# Designing a minibinder around C89 of a 4Fe-4S dicluster domain protein

The residue to look at first is C89 on the target. It sits in the closely spaced cysteine pattern typical of proteins that hold iron-sulfur clusters, on a loop with I87, D88 and G90 beside it. Around that loop the target offers greasy surface (V95, L103, P127, V128) and a few charges, notably D99 and K107.

The target is the 4Fe-4S dicluster domain-containing protein from Candidatus Bathyarchaeota archaeon, possibly one domain of it: MLWLKARLELRYSPTHVNKPILSKAILESGVPINILNARLTATEGIMTVEVSADENVVSKIIGILRSNNVEVKEIPRYVEINRDKCIDCGACTAVCPTDALTLGLEKKLVLEEEKCILCGNCLKACPVRAVVLYK

The starting binder is an 87-residue minibinder: AIRTLLRRIPRSRNRYVLRRLVYRVIRFIRRRLTRIPNINIARLKRIIEELKEAVERSKIPEREKRRLRILLHNQKRVVNYIVRRRA

Folding the sequences together gives this model.
């Protein structure tokens, strides 16, 4: 089973802000869509939503939204290390519960993003604030 | 409280618990470096050596000890880095 947490930025035009497009996407896809934040004005609606579903269902949701004239932008959820700031101190490896962060044979920090659960422990541990986290 | 952490490390059998104890000692050193202008640098480096010894006496696998050796070696460099940036 291939589950994704997809974050989408939805942009509604003024002619569509009063239409139940998100509700239609939920009903047609059969999965909940969590609203993380929303800003609605007389001239636009902007929402950030999150859906946990397989890739096919996420694509279907995007298709439904776009067919109803909603602009959809996928927002990546990830962790990265700013190599310009990192001093390879390794403190983050001591607090990483999944071993996504390790020190390699060259004593350099190695990140395996696929192991990361976005817990944020490494962000707190870094003495130079080299960790970038989008959760 | 630092002596309590150093005493718990040799008795640890769980690598994740031991990693957290090691991190707490490192954080202690780092906080004192940044908050106390006249801190005795040599004393902080001695705490790093005590931490290294405590890890070597611990009950964790040798592979994990090797990873922690690298981490702890780097901590003296981090101390020097922090000291230089305060100048």
């Amino acid at each position: 089973m291939l589950w994704l947490k997809a974050r989408l930025e939805l942009r509604y035009s003024p002619t569509h802000v009063n239409k139940p497009i998100l509700s239609k996407a939920i009903l047609e896809s059969g999965v909940p869509i969590n609203i993380l934040n929303a800003r609605l004005t007389a001239t636009e609606g902007i929402m950030t939503v999150e859906v946990s579903a397989d890739e096919n269902v996420v694509s279907k949701i995007i298709g439904i939204l776009r067919s109803n004239n909603v602009e959809v932008k996928e927002i990546p959820r990830y962790v990265e290390i700013n190599r310009d700031k990192c001093i390879d101190c390794g403190a983050c490896t001591a607090v990483c519960p999944t071993d996504a962060l390790t020190l390699g044979l060259e004593k350099k920090l190695v990140l395996e993003e696929e192991k990361c659960i976005l817990c944020g422990n490494c962000l707190k541990a870094c003495p130079v604030r080299a960790v970038v986290l989008y959760k | 409280a630092i002596r309590t952490l150093l005493r718990r490390i040799p008795r640890s059998r769980n690598r994740y618990v031991l990693r957290r104890l090691v991190y707490r000692v490192i954080r202690f050193i780092r906080r004192r470096l940044t908050r106390i202008p006249n801190i005795n640098i040599a004393r902080l480096k001695r705490i790093i050596e005590e931490l290294k010894e405590a890890v070597e006496r611990s009950k964790i696998p040798e592979r994990e000890k090797r990873r922690l050796r690298i981490l702890l070696h780097n901590q003296k460099r981090v101390v020097n880095y922090i000291v230089r940036r305060r100048a």

Every outcome below is a predicted shift in binding, not one anybody measured, and the structures are computed too.

The binder meets the target with helix 2 and helix 4. On helix 2, R19 pairs with the target's D99 and Y23 lies against V95 and A125. On helix 4, I70 and L71 cover greasy surface, while N74, Q75 and R77 hydrogen-bond to the backbone of the cysteine loop. Each variant is compared with the parent, meaning the best design so far.

## Helix 4 over P127 and G90

The first variant is I82L. In the parent, I82 is on helix 4 near the target but has no steady contact with it. Put simply, I82L is predicted to make this binder stick to the target more tightly. L82 now rests against the target's P127, although the binder's Y81 loses its contact with V128. Leucine is the same size as isoleucine but shaped differently, which probably lets it meet the proline. This variant becomes the parent.

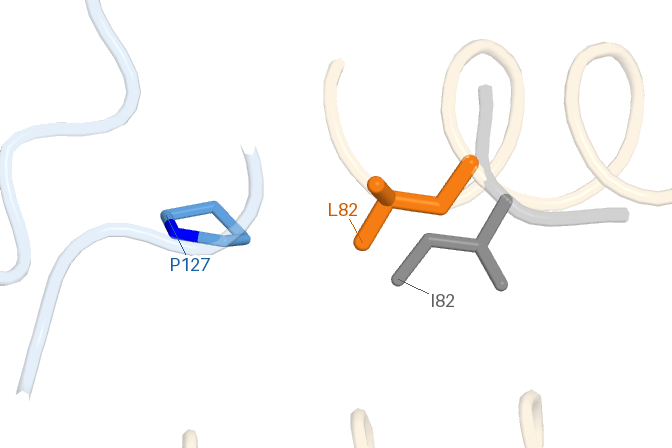
I82L in close-up, with the old side chain gray, the new one orange and the target's P127 blue. Throughout, dashed lines are the polar contacts of just the one model drawn; the text counts only contacts that most of the models share.

Next is L71M, also on helix 4, where L71 covers the target's G90 and L103. After L71M, the affinity for the target is predicted to be lower. The model no longer gives a dependable placement, so there are no new contacts to read. Methionine is greasy too, but more flexible, and that may make it a poorer fit here. The parent stays.

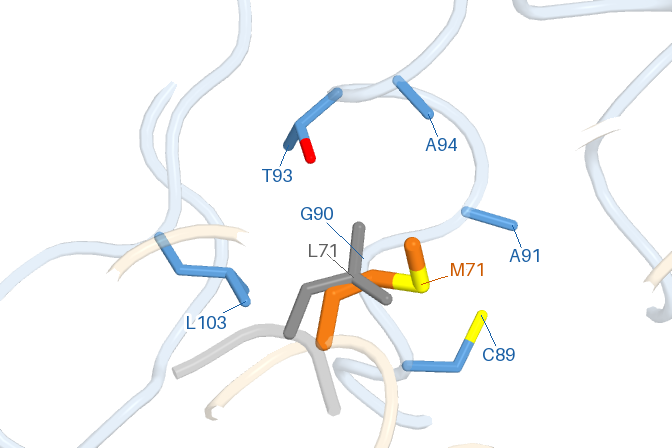
L71M in close-up, with the target's C89, G90, A91, T93, A94 and L103.

## Both helices, from D99 to I87

The next variant combines R19A + R20K + L71R + R77I. In the parent, R19 touches A94 and forms a salt bridge with D99, R20 only grazes A94, L71 covers G90 and L103, and R77 hydrogen-bonds to the backbone of I87 and D88. With all four changes applied, binding to the target is presumably strongly reduced, and the docked arrangement can't be trusted. R19A gives up a charge pairing and L71R puts a charge on greasy surface, so either could contribute, but the set can't be untangled. The parent stays.

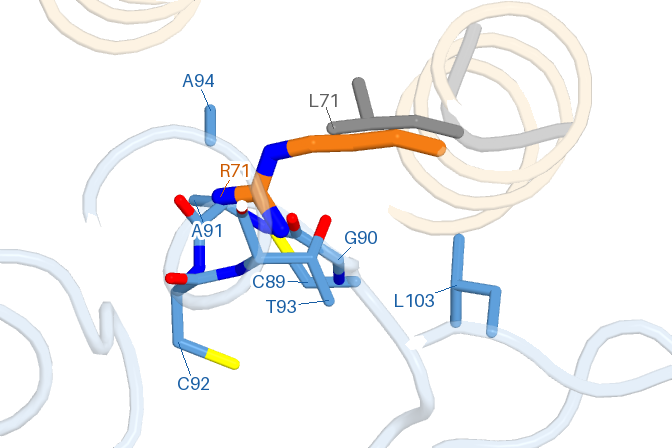
L71R from this variant laid onto the parent's pose, with the target's C89, G90, A91, C92, T93, A94 and L103.

L18A comes alone. L18 is on helix 2 and has no steady contact with the target. Put simply, L18A is predicted to make this binder stick to the target much less tightly, again without a reliable pose. Contacts don't explain this. Cutting leucine down to alanine removes greasy bulk, which may matter to the binder's own packing. The parent stays.

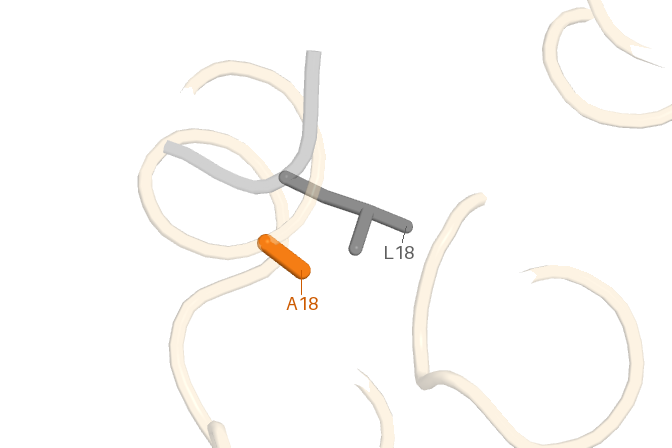
L18A laid onto the parent's pose, with no target residue close enough to be drawn.

Now I29L + I39V + K76Y + V78A. I29 on helix 2, I39 in a loop and K76 on helix 4 all lack steady target contacts, while V78 on helix 4 presses on the target's I87 and C89. After these four changes, the affinity for the target is predicted to be far higher. Oddly, A78 only brushes I87 and C89, and the other three still touch nothing. The listed contacts don't account for the gain, and no single change can claim it. This variant is the new parent.

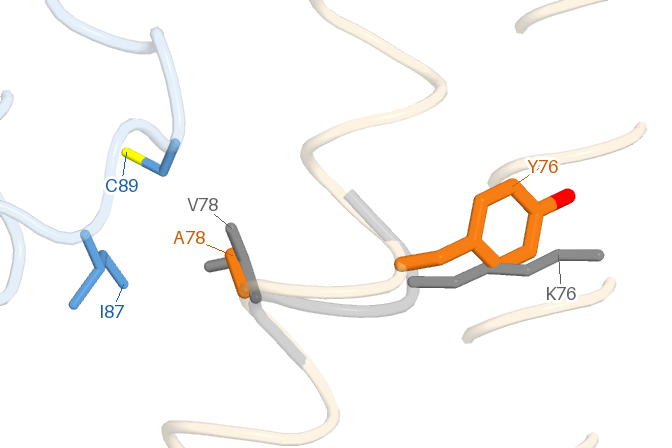
V78A and K76Y in close-up, with the target's I87 and C89.

## The C89 loop and K107

Y23R + R30F + N74T + L82I spans both helices. Y23 sits on V95 and A125, R30 on P127, and L82 on P127 as well. N74 touches C89 and hydrogen-bonds to the backbone of D88 and K107. With these changes applied, binding to the target is presumably reduced by a wide margin, and no trustworthy interface remains. Y23R swaps an aromatic ring for a charge beside greasy residues, a plausible cost, but the four changes are inseparable. The parent stays.

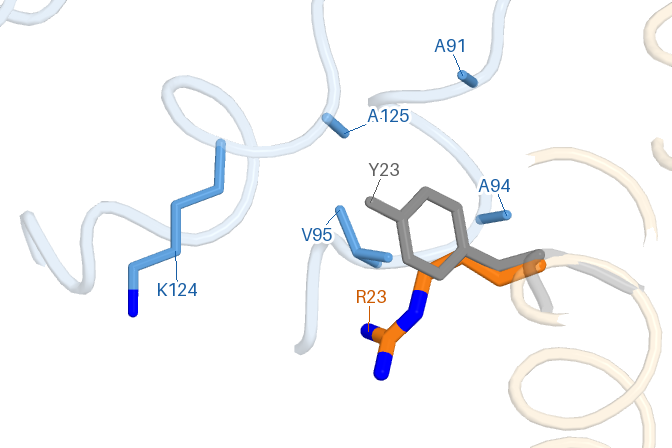
Y23R laid onto the parent's pose, with the target's A91, A94, V95, K124 and A125.

R15N + N74W follows. R15 on helix 2 skims the target's D99, and N74 makes the contacts just described. Put simply, the pair is predicted to make this binder stick to the target far less tightly, and the model can't settle on a pose. Tryptophan is much bulkier than asparagine and lacks its amide, so N74W is a reasonable suspect, though R15N also removes a positive charge near an acid. The parent stays.

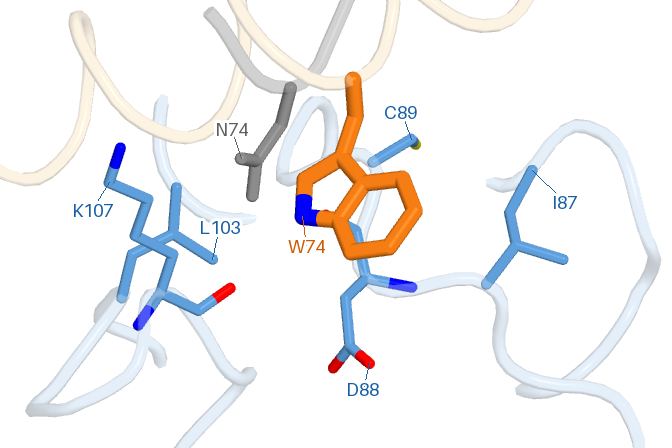
N74W laid onto the parent's pose, with the target's I87, D88, C89, L103 and K107.

L71R now appears by itself, replacing the leucine over G90 and L103. After L71R, the affinity for the target is predicted to be far lower, with no dependable contacts left. This time the change stands alone: a long, charged side chain probably pays heavily for replacing a greasy one beside L103. The parent stays.

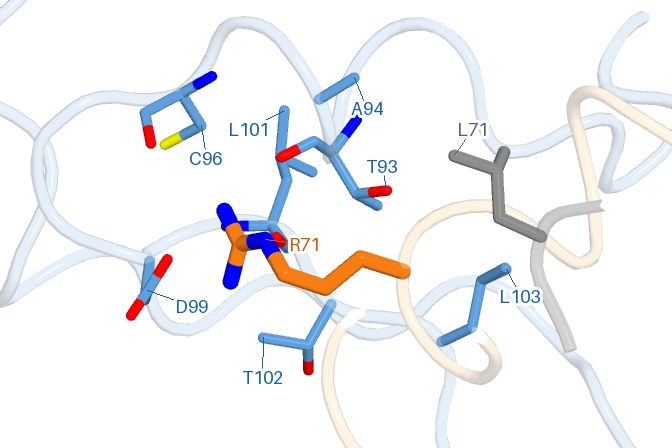
L71R laid onto the parent's pose, with the target's T93, A94, C96, D99, L101, T102 and L103.

L29I + I70R + L71Q + N80D is another group. L29 and N80 have no steady target contact, I70 covers L103 and K107, and L71 covers G90 and L103. With these changes applied, binding to the target is presumably reduced sharply, and the predicted complex is unreliable. I70R brings a positive charge towards the target's K107, and L71Q puts a polar group by L103. Both look unhelpful, but neither is isolated. The parent stays.

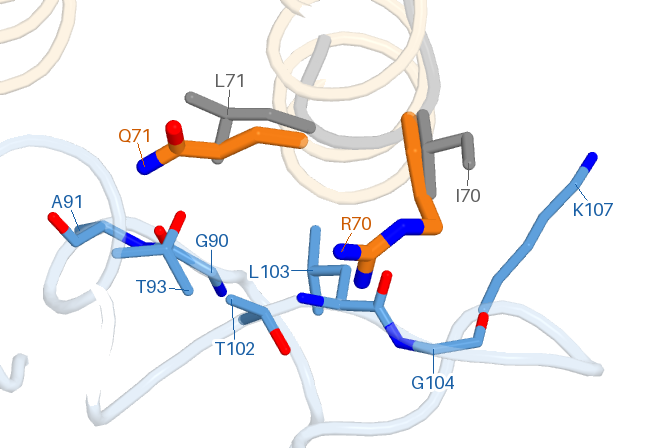
L71Q and I70R laid onto the parent's pose, with the target's G90, A91, T93, T102, L103, G104 and K107.

In R15K + Q75N, R15 skims D99 and Q75 hydrogen-bonds to the backbone of C89. Put simply, this pair is predicted to make the binder stick to the target much less tightly, and the interface can't be read. Asparagine keeps the amide of glutamine on a shorter side chain, so it may not reach C89. R15K keeps its positive charge, yet it can't be cleared. The parent stays.

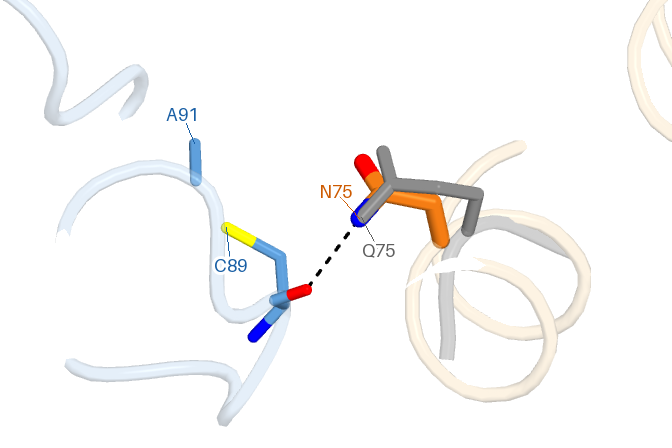
Q75N in close-up, with the target's C89 and A91.

N74D is a single change at the residue that touches C89 and hydrogen-bonds to the backbone of D88 and K107. After N74D, the affinity for the target is predicted to be far lower, and no reliable pose survives. Aspartate is nearly the same size as asparagine, so the new negative charge, close to the target's own D88, is the likely problem. The parent stays.

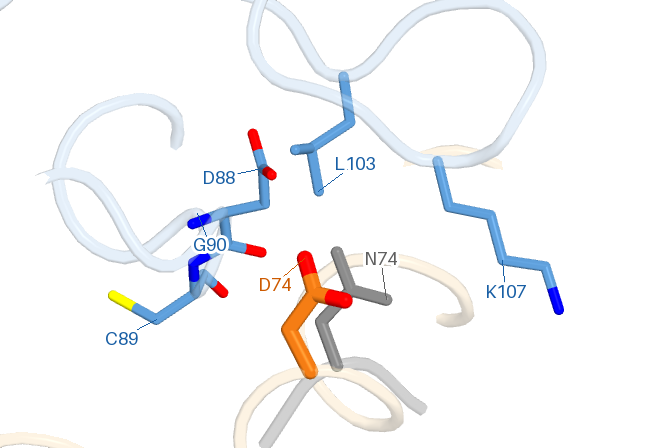
N74D laid onto the parent's pose, with the target's D88, C89, G90, L103 and K107.

## P127, K107 and D99 together

R30H + H73Y changes one residue on each helix. R30 rests on P127, and H73 on K107. With both applied, binding to the target is presumably enhanced. H30 now reaches C89 as well as P127, and Y73 keeps its contact with K107. Nearby, A78 presses on C89, L82 on I87 and R85 on V128, while R19 loses A94. Histidine's flat ring may suit the proline better than a flexible arginine does, though the two changes share the credit. This variant becomes the parent.

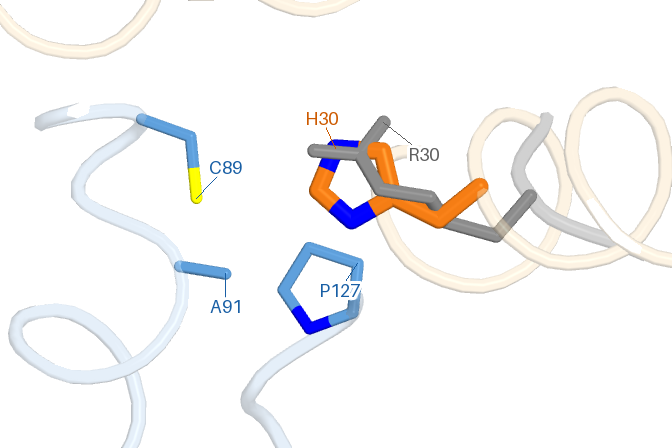
R30H in close-up, with the target's C89, A91 and P127.

R67H + I70L + L71M + Q75Y all fall on helix 4. R67 hydrogen-bonds to the backbone of T93 and forms a salt bridge with D99, I70 covers L103 and K107, L71 covers G90 and L103, and Q75 hydrogen-bonds to the backbone of C89. Put simply, the set is predicted to make this binder stick to the target far less tightly, with no pose to rely on. Histidine is shorter than arginine and often uncharged, so the D99 pairing may be weakened, but blame can't be divided. The parent stays.

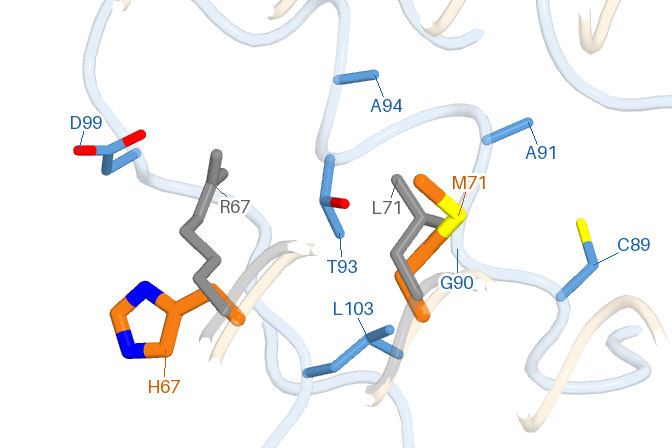
L71M and R67H laid onto the parent's pose, with the target's C89, G90, A91, T93, A94, D99 and L103.

Y16H + Y73V + N74D + R77Y comes next. Y16 grazes P97, Y73 covers K107, N74 holds the backbone of D88 and K107 and touches C89, and R77 now only skims D88 and K107. After these changes, the affinity for the target is predicted to be far lower, and the placement is unreliable. N74D alone does similar damage, so it probably contributes; the other three remain unresolved. The parent stays.

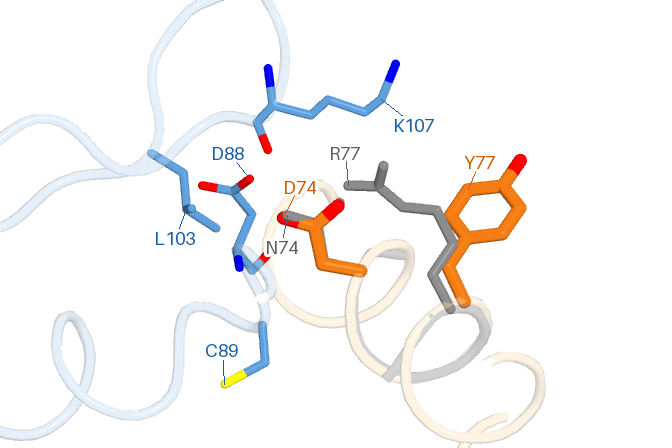
N74D and R77Y laid onto the parent's pose, with the target's D88, C89, L103 and K107.

## The chain end, the loop and the helix faces

A1G + N38G touches two loop positions, neither with a steady target contact. With both applied, binding to the target is presumably maintained. The new glycines make no steady contact either, which fits the flat result. The parent stays.

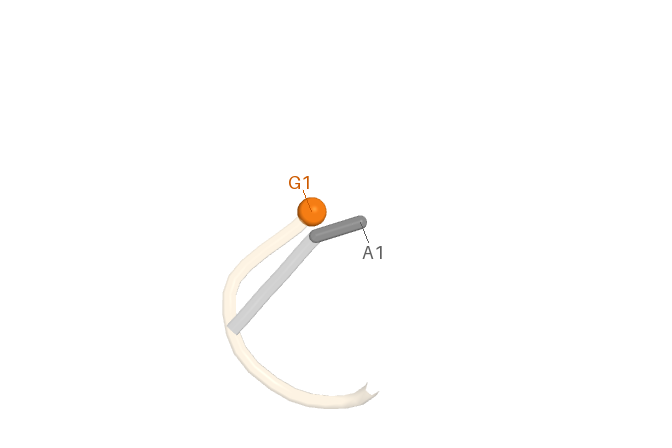
A1G in close-up, with no target residue close enough to be drawn.

R32Q + E49D changes helix 2 and helix 3, again at residues without steady target contacts. Put simply, the pair is predicted to make this binder stick to the target just as before. Q32 and D49 don't touch it either, so losing one positive charge and shortening one acid seem to matter little here. The parent stays.

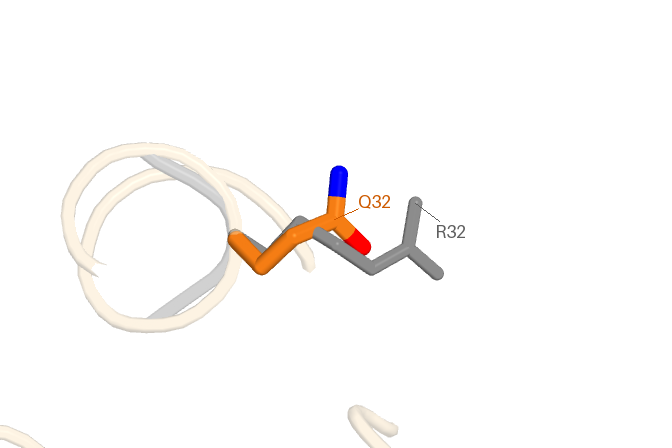
R32Q in close-up, with no target residue close enough to be drawn.

## The whole interface

The best design is therefore the R30H + H73Y variant, which also carries I82L, I29L, I39V, K76Y and V78A. It is predicted to bind far better than the starting binder: AIRTLLRRIPRSRNRYVLRRLVYRVIRFLHRRLTRIPNVNIARLKRIIEELKEAVERSKIPEREKRRLRILLYNQYRAVNYLVRRRA

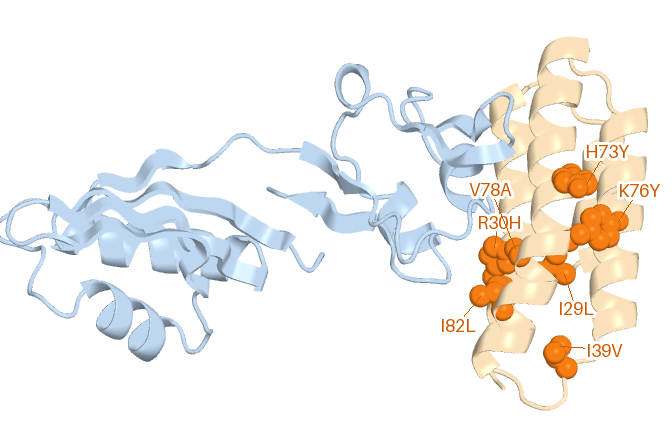
The whole final complex, with the target pale blue, the binder pale orange, and the side chains that differ from the start as orange spheres.

## What this target wants from a binder

The predictions favor a helix 4 that matches the cysteine loop closely. Position 74 wants asparagine: aspartate fails even alone, and tryptophan and threonine fail in company. Position 75 seems to want glutamine for the C89 backbone, though its replacements were only tried alongside other changes. Position 71 wants leucine over G90 and L103; methionine costs something and arginine a great deal. Isoleucine at 70 is the safe choice by the same greasy surface, with less certainty.

Near D99, arginine at 19 and 67 supplies matching charge, and the groups that remove either one do badly. Tyrosine at 23 suits V95 and A125, again on grouped evidence. By P127, leucine at 82 is favored over isoleucine, and histidine at 30 works together with tyrosine at 73 over K107. Alanine at 78 is well tolerated in its group.

What to avoid is charge against L103, a negative charge beside D88, and trimming L18, which matters despite touching nothing on the target.